The binder, a 90-residue minibinder, covered an exposed strand edge, neighboring basic residues and the hydrophobic C-terminal tail of a Clostridium SOS response-associated peptidase family protein. All structures and binding effects here were predicted by a model, and none was tested by assay.

Target: MKKVGDIMCGRYFINLNTFKKELEMFQGERFPGEESIVITKKGYMPMKWGFPLNNVNVINARGETLMSKPLFSKSFEERTLIVPTSGFYEWKNGIKYKVKLKNNEPMLLGGIYSGFVDNKETTYNAFTVITTEANGAMAKIHHRKPIVIPKEIQGDYLNNNITIERIMDINSKIDFFIEEEQGKEQLRLI

Starting binder: MKKKVVLRINFVDDDFDEEEIEEVREIFAKLLKEKLKERGKNVDVEFAESYEDFQELVKKYAKEVSLVINVAVSKEDLKELRRYLKKKEE

Predicted structure:
């Protein structure tokens, strides 16, 4: 029986040991809908996690189809960002797994952003994390993984000079290290 | 005193229609109430549509809140929920 809410990249974390001290105020687990720090071509800035679409919060976008969806494609062409993380959590069969890169290297996740208006008519920016088909050890936990932006392509990615197809091809060769998180089992719905 | 669960559901991708969104909410509330009832707890489920609402509800009902859930759901999760419910009714 599979746990409801087996969700890709619904929670990531930031450790100061992996990042510069200027990210201190965003340390710890980051949750959907929460404001977190992101990196754009203009530098670090805070943004809310999730596009407010169809009265729901959309926290991930599939790389395979994002170019066929007008808002996502325009965001990818103009408004890419990087989510600086130390890793993310995934759940399978009631077990929480911590997912990281080897040697505890920073896991720089690829995302897109756009402007929105809240119910008080205040404008704000929000982001969603791009995902792709999982490979290697990650595929044993979940069929999706977030895209990672290696340092070598960071400039081209933030300046919108690389295709999503190329990024997904790069990611097909990136593997993750997966650890079982010791702690309380979560309530299983099914 | 009847306890409360504050539930916030986020979604993977933008390919859910309104019927599917409501279906997800209904299934989660039903299954959550059933699971907690099996453990001797009778609860009300409060939905939060935003993170600000989520924080506000938790603050407002602080003494009554027994569980706080903030999850994301994909189309694949919905398909699995449907399969589970179909088998359960057999």
């Amino acid at each position: 029986m599979k746990k409801v809410g087996d969700i890709m990249c619904g929670r990531y974390f930031i450790n100061l040991n992996t990042f510069k001290k200027e990210l201190e105020m965003f340390q710890g687990e980051r949750f959907p809908g929460e404001e977190s720090i992101v990196i754009t071509k203009k530098g670090y800035m805070p943004m809310k996690w999730g596009f407010p679409l169809n009265n729901v919060n959309v926290i991930n976008a599939r790389g395979e189809t994002l170019m066929s969806k007008p808002l996502f494609s325009k965001s990818f062409e103009e408004r890419t960002l990087i989510v600086p993380t130390s890793g993310f959590y995934e759940w399978k069969n009631g077990i929480k797994y911590k997912v990281k890169l080897k040697n505890n290297e920073p896991m720089l996740l690829g995302g897109i952003y756009s402007g929105f208006v809240d119910n008080k008519e205040t404008t704000y920016n929000a982001f969603t994390v791009i995902t792709t088909e999982a490979n290697g050890a990650m595929a044993k936990i979940h069929h999706r993984k977030p895209i990672v932006i290696p340092k070598e392509i960071q400039g081209d990615y933030l300046n919108n000079n690389i295709t999503i197809e190329r990024i997904m091809d790069i990611n097909s060769k990136i593997d993750f290290f997966i650890e079982e998180e010791q702690g309380k089992e979560q309530l299983r719905l099914i | 005193m009847k306890k409360k669960v504050v539930l916030r559901i986020n979604f993977v991708d933008d390919d859910f229609d309104e019927e599917e969104i409501e279906e997800v909410r209904e299934i989660f509330a039903k299954l959550l109430k059933e699971k907690l009832k099996e453990r001797g707890k009778n609860v009300d489920v409060e939905f939060a549509e935003s993170y600000e609402d989520f924080q506000e509800l938790v603050k407002k009902y602080a003494k009554e809140v027994s569980l706080v859930i903030n999850v994301a759901v994909s189309k694949e999760d919905l398909k699995e929920l449907r399969r589970y419910l179909k088998k359960k009714e057999e």

At the start, the backbone of binder F11 paired with target N57 and I59, an acidic binder loop faced target R62 and K69, and two binder helices rested on target L189 and I190. Each design was made from the baseline, the best design so far, and compared with it. All substitutions were in the binder.

## Design 1: V12S, D77E, L81M

Loop residue V12 lay against target N60. In helix 3, D77 grazed target D6 and I7, and L81 packed on target I190. Predicted binding was greatly improved, and all three substitutions were carried forward. In a shifted pose, S12 added a hydrogen bond to target N60, while E77 and M81 made only marginal contacts. A hydroxyl plausibly suited this polar neighbor, although its contribution was not isolated.

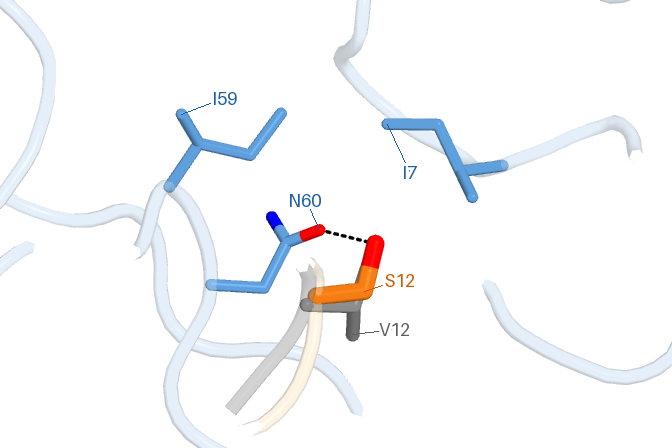
V12S near target I7, I59 and N60, with the old side chain gray, the new one orange and target residues blue. These views use one predicted model apiece and draw its polar contacts as dashes; some don't hold up in repeat predictions, and the text doesn't count them.

## Design 2: D13I, F28G, E52K

D13 and E52 formed salt bridges with target R62 and K48, respectively, and F28 in helix 1 packed on target V4 and L189. The calculation strongly disfavored this design and could not place it reliably. Likely causes were the removal of both salt bridges and a glycine that gave up hydrophobic packing and helix stability.

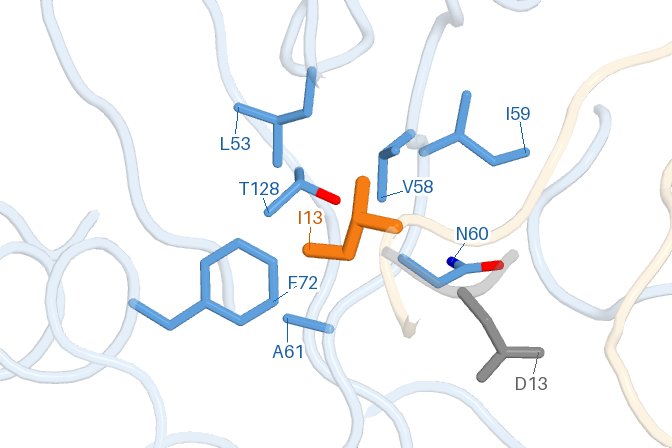
D13I, overlaid on the baseline pose, near target V58, I59, N60 and F72.

## Design 3: A72L, E77H

A72 in strand 3 sat against target I59, and E77 brushed target I7 and H142. Predicted binding fell sharply, and the binder's position became uncertain. Leucine may have been too large for the space beside target I59.

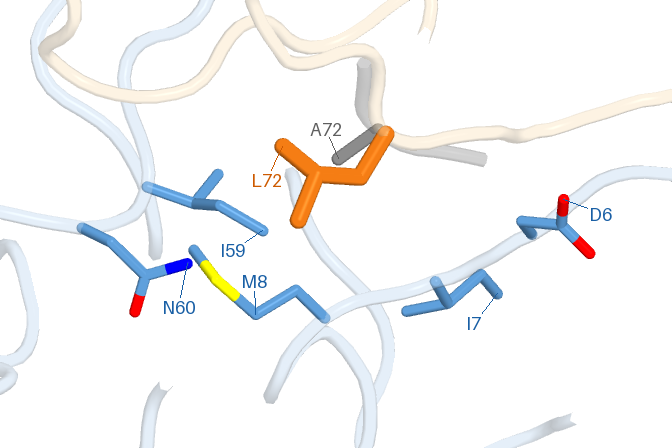
A72L near target I7, M8, I59 and N60.

## Design 4: S74N, E80R

Loop residue S74 had no persistent target contact, and E80 in helix 3 only skimmed target I190. The pair was strongly disfavored. R80 packed on target I190 and N74 grazed target M8, H142 and H143, but the pose moved and binder Y51 lost its hydrogen bond to target E34. These contacts did not readily explain so large a decline.

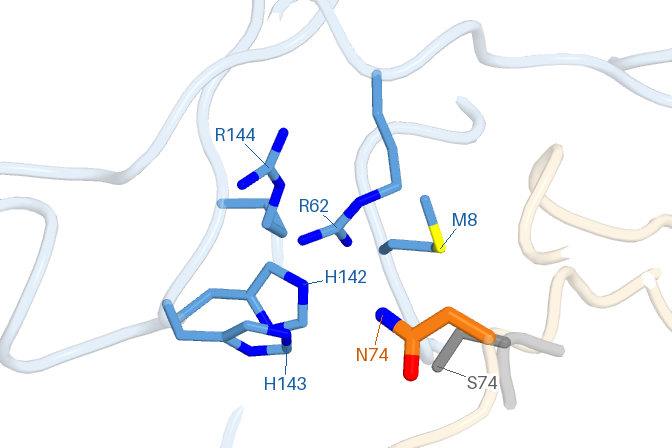
S74N near target M8, R62, H142 and H143.

## Design 5: N10D, F28Y, S74D

N10 in strand 1 packed on target P32, N57 and I59 and hydrogen-bonded to N57. F28 touched target V4 and L189, while S74 had no regular partner. Predicted binding was reduced. D74 gained a salt bridge to target R62 and a hydrogen bond to H143, but D10 lost packing on target N57, Y28 lost target V4, and binder N70 lost its bond to the target P32 backbone. Burying a charge at position 10 may have outweighed the gains.

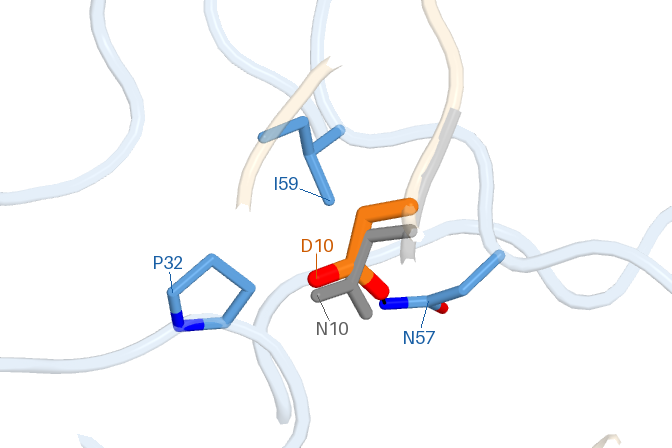
N10D near target P32, N57 and I59.

## Design 6: D14E, E80L, Y84Q

Loop residue D14 packed on target V58, K69 and F72 and formed a salt bridge with K69. In helix 3, E80 grazed target I190 and Y84 packed on it. Predicted binding was much reduced, with no dependable pose. The longer acid may have fitted poorly, and glutamine offered the tail less hydrophobic surface than tyrosine.

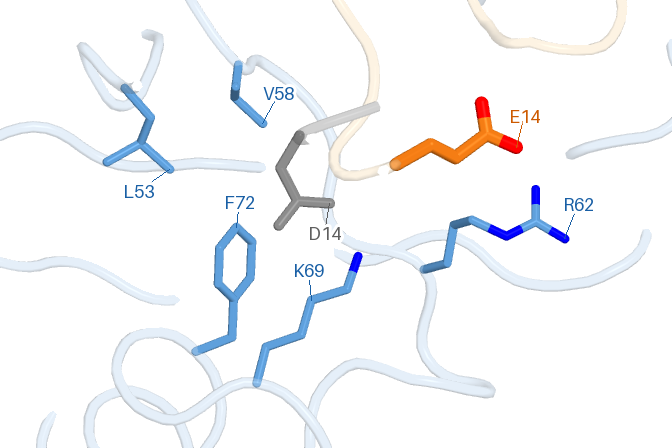
D14E near target V58, R62, K69 and F72.

## Design 7: V71Y, S74M

Neither V71 in strand 3 nor S74 contacted the target consistently. The calculation heavily disfavored these substitutions. Y71 packed on target residues 4–7 and L189, and M74 on target M8, H143 and R144. However, binder A72 left target I59 and the bond from Y51 to target E34 broke, suggesting that the added bulk displaced the binder.

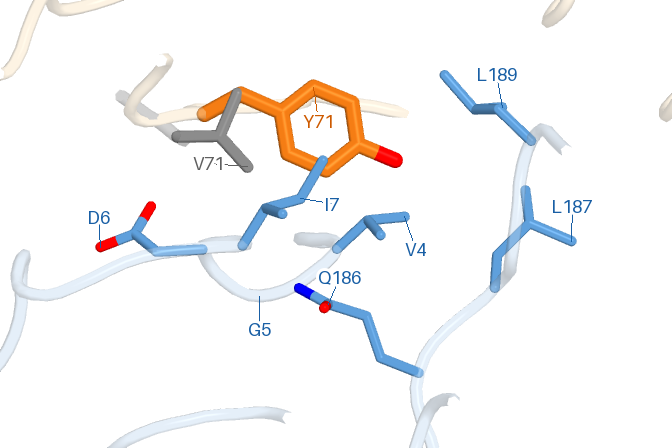
V71Y near target V4, G5, D6, I7 and L189.

## Design 8: E52Y, N70Y

E52 in helix 2 paired with target K48, and N70 in strand 3 hydrogen-bonded to the target P32 backbone. Predicted binding dropped steeply, and no reliable complex emerged. The tyrosines removed a complementary charge and a compact hydrogen-bond donor, and either loss could have been responsible.

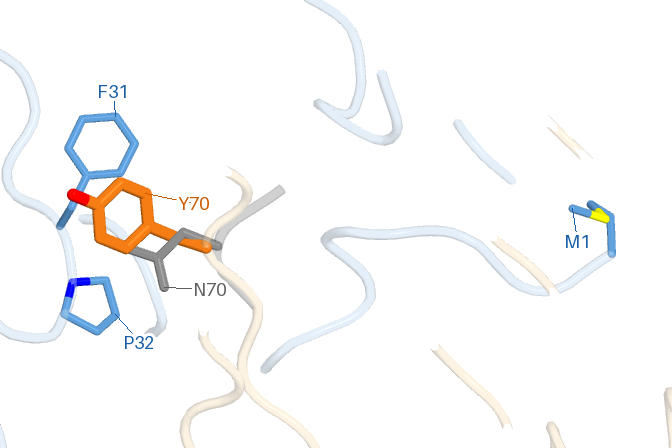
N70Y near target M1, F31 and P32.

## Design 9: R8Q, S12W, K35M

R8 in strand 1 grazed target P32, G33 and N57, S12 hydrogen-bonded to target N60, and K35 in helix 1 packed on target L189. Predicted binding was essentially unchanged, and the baseline was retained. W12 bonded to target N60 through its backbone and reached target H142, M35 moved to target L187, and Q8 remained peripheral. These contacts and a salt bridge from binder D15 to target R62 may have offset lost interactions with target I59 and E34.

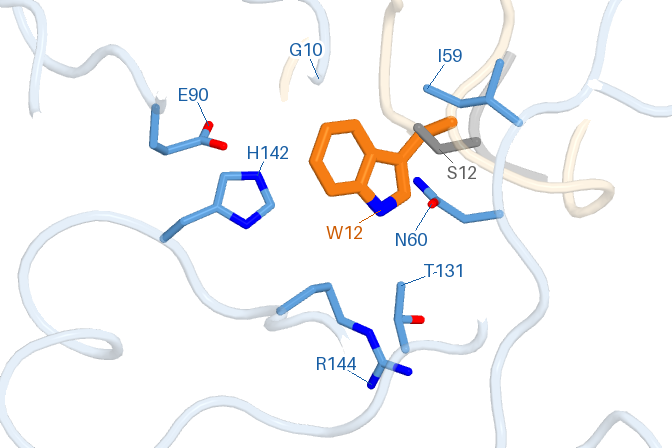
S12W near target I59, N60, E90 and H142.

## Design 10: Y51F, E77N

Y51 in helix 2 packed on target G33 and E34 and hydrogen-bonded to E34, while E77 lightly touched target I7 and H142. The design was disfavored. F51 kept the packing but lacked the bonding hydroxyl, N77 made little contact, and binder S12 lost its bond to target N60. The two missing hydrogen bonds probably contributed.

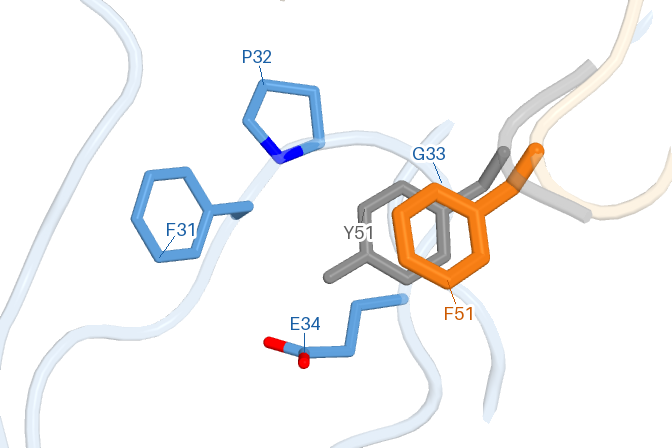
Y51F near target P32, G33 and E34.

## Design 11: A72Y, E77Y

A72 rested on target I59, and E77 lay at the margin of target I7 and H142. Predicted binding was greatly reduced, and the model found no convincing placement. As in design 3, crowding at position 72 was plausible, but position 77 had also changed.

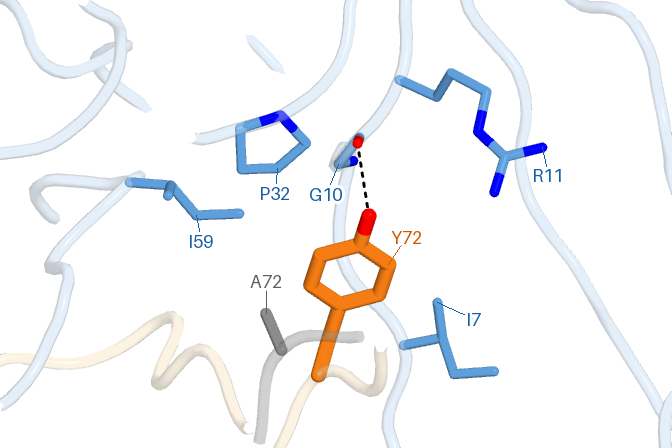
A72Y near target I7, G10, P32 and I59.

## Design 12: F28M, E80D

F28 packed on target V4 and L189, and E80 made slight contact with target I190. The calculation showed no clear preference, so the baseline stood. M28 retained target L189 and D80 stayed marginal, suggesting that a flexible hydrophobic side chain could stand in for the ring.

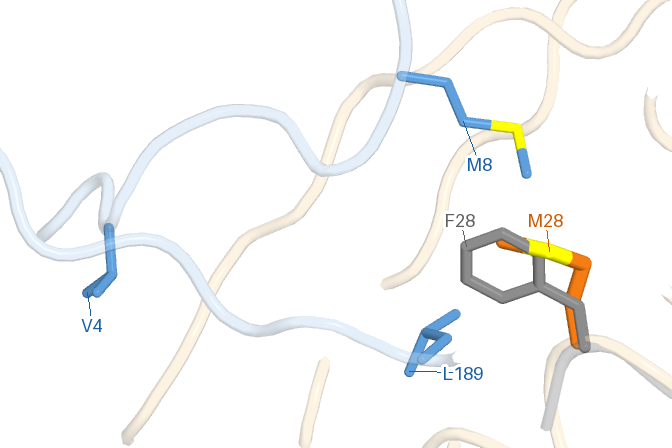
F28M near target V4, M8 and L189.

## Design 13: Y51F, A72V

Y51 packed on target G33 and E34 and bonded to the latter, and A72 touched target I59. This combination was strongly disfavored. Both new residues kept their packing, but the pose shifted and the hydrogen bonds to target E34 and N60 disappeared. The decline exceeded that of design 10, which shared Y51F, hinting that even valine crowded position 72.

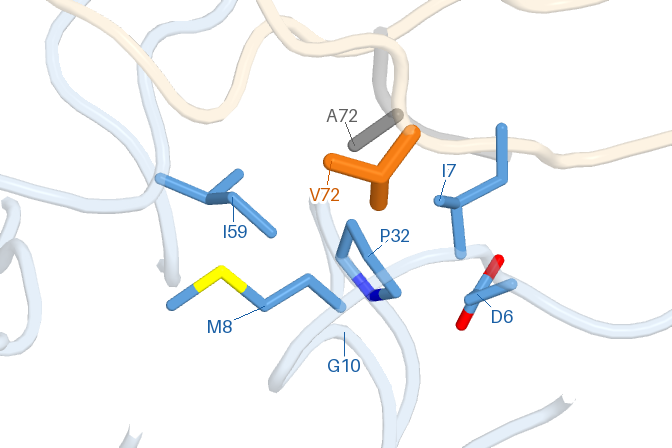
A72V near target I7, M8, P32 and I59.

## Design 14: R39H, A72W

R39 in helix 1 lay against target L187, and A72 against target I59. Predicted binding declined severely, leaving the pose unresolved. Tryptophan probably overfilled the site, although an effect of H39 could not be excluded.

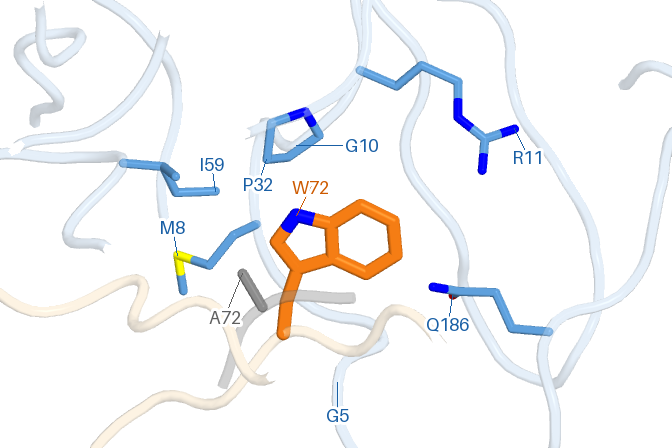
A72W near target M8, G10, P32 and I59.

## Design 15: F28Y, E52W, N70Q

F28 contacted target V4 and L189, E52 formed a salt bridge with target K48, and N70 bonded to the target P32 backbone. The calculation disfavored the design by a wide margin. Y28 kept only target L189, W52 packed on target K48 without charge pairing, and Q70 merely grazed target F31 and P32. Contacts with target N57, E34 and I59 also lapsed, suggesting that the original polar pairs helped position the binder.

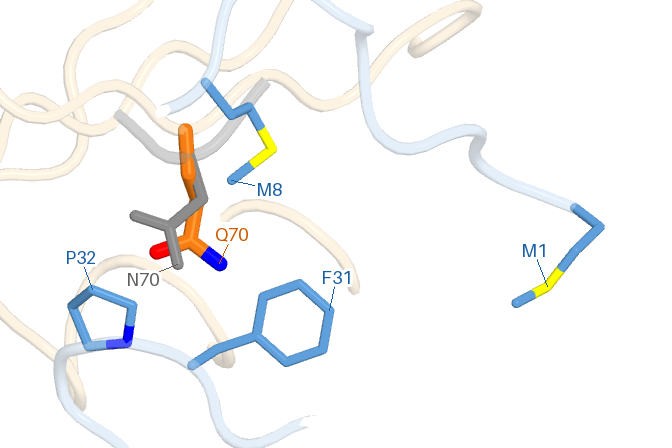
N70Q near target M8, F31 and P32.

## Design 16: R8M, V71T

R8 lightly touched target P32, G33 and N57, and V71 had no stable target contact. Predicted binding was greatly improved, and this design became the baseline. T71 hydrogen-bonded to the backbone of target I7 and M8, while binder V68 paired with the target K3 backbone and L67 packed on K3. Binder M8 remained peripheral. Threonine, similar in size to valine, probably helped secure the target's N-terminal segment without crowding it, although the substitutions were not tested separately.

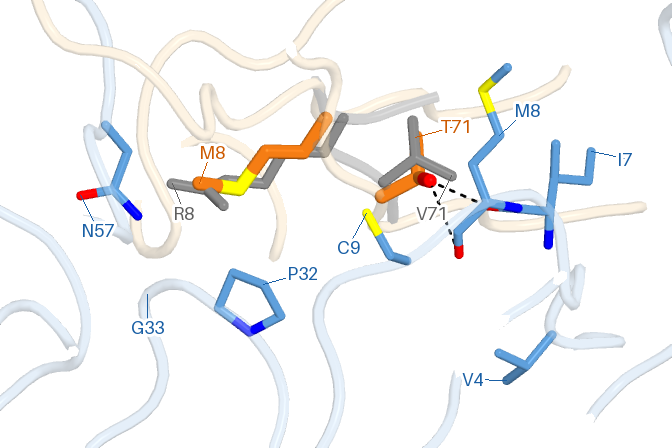
V71T and R8M near target I7, M8, C9, P32 and N57.

## Final design and interface preferences

Design 16 was the best overall. It carried R8M, V12S, V71T, D77E and L81M, and its predicted binding far exceeded that of the starting binder, with a confidently modelled interface.

Final binder: MKKKVVLMINFSDDDFDEEEIEEVREIFAKLLKEKLKERGKNVDVEFAESYEDFQELVKKYAKEVSLVINTAVSKEELKEMRRYLKKKEE

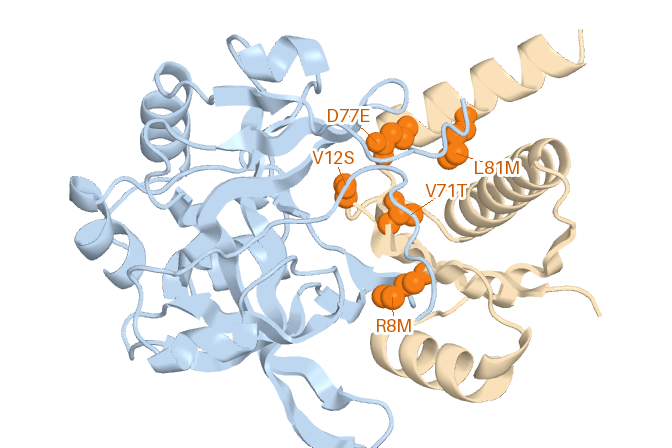
The final complex, with the target pale blue, the binder pale orange and side chains differing from the start as orange spheres.

The predictions favored a binder that paired backbones with two target segments: F11 with target N57 and I59, and V68 and A72 with target K3, G5 and C9. Compact polar side chains suited the surrounding sites, with binder N10, S12, N70 and T71 bonding to target N57, N60, P32 and I7/M8, respectively. The favored designs kept acids at 13, 14 and 52 opposite target R62, K69 and K48, and tyrosine at 51 against target E34. Hydrophobic side chains at 28, 32 and 84 covered target L189 and I190.

Designs that enlarged A72, replaced N70 or S74, put tyrosine at 71 or removed the acids were disfavored, although each carried other substitutions too. Binder E77 ended near the like-charged target E90, a possible remaining liability. Overall, the predictions favored close backbone pairing and small, well-placed polar groups over added bulk.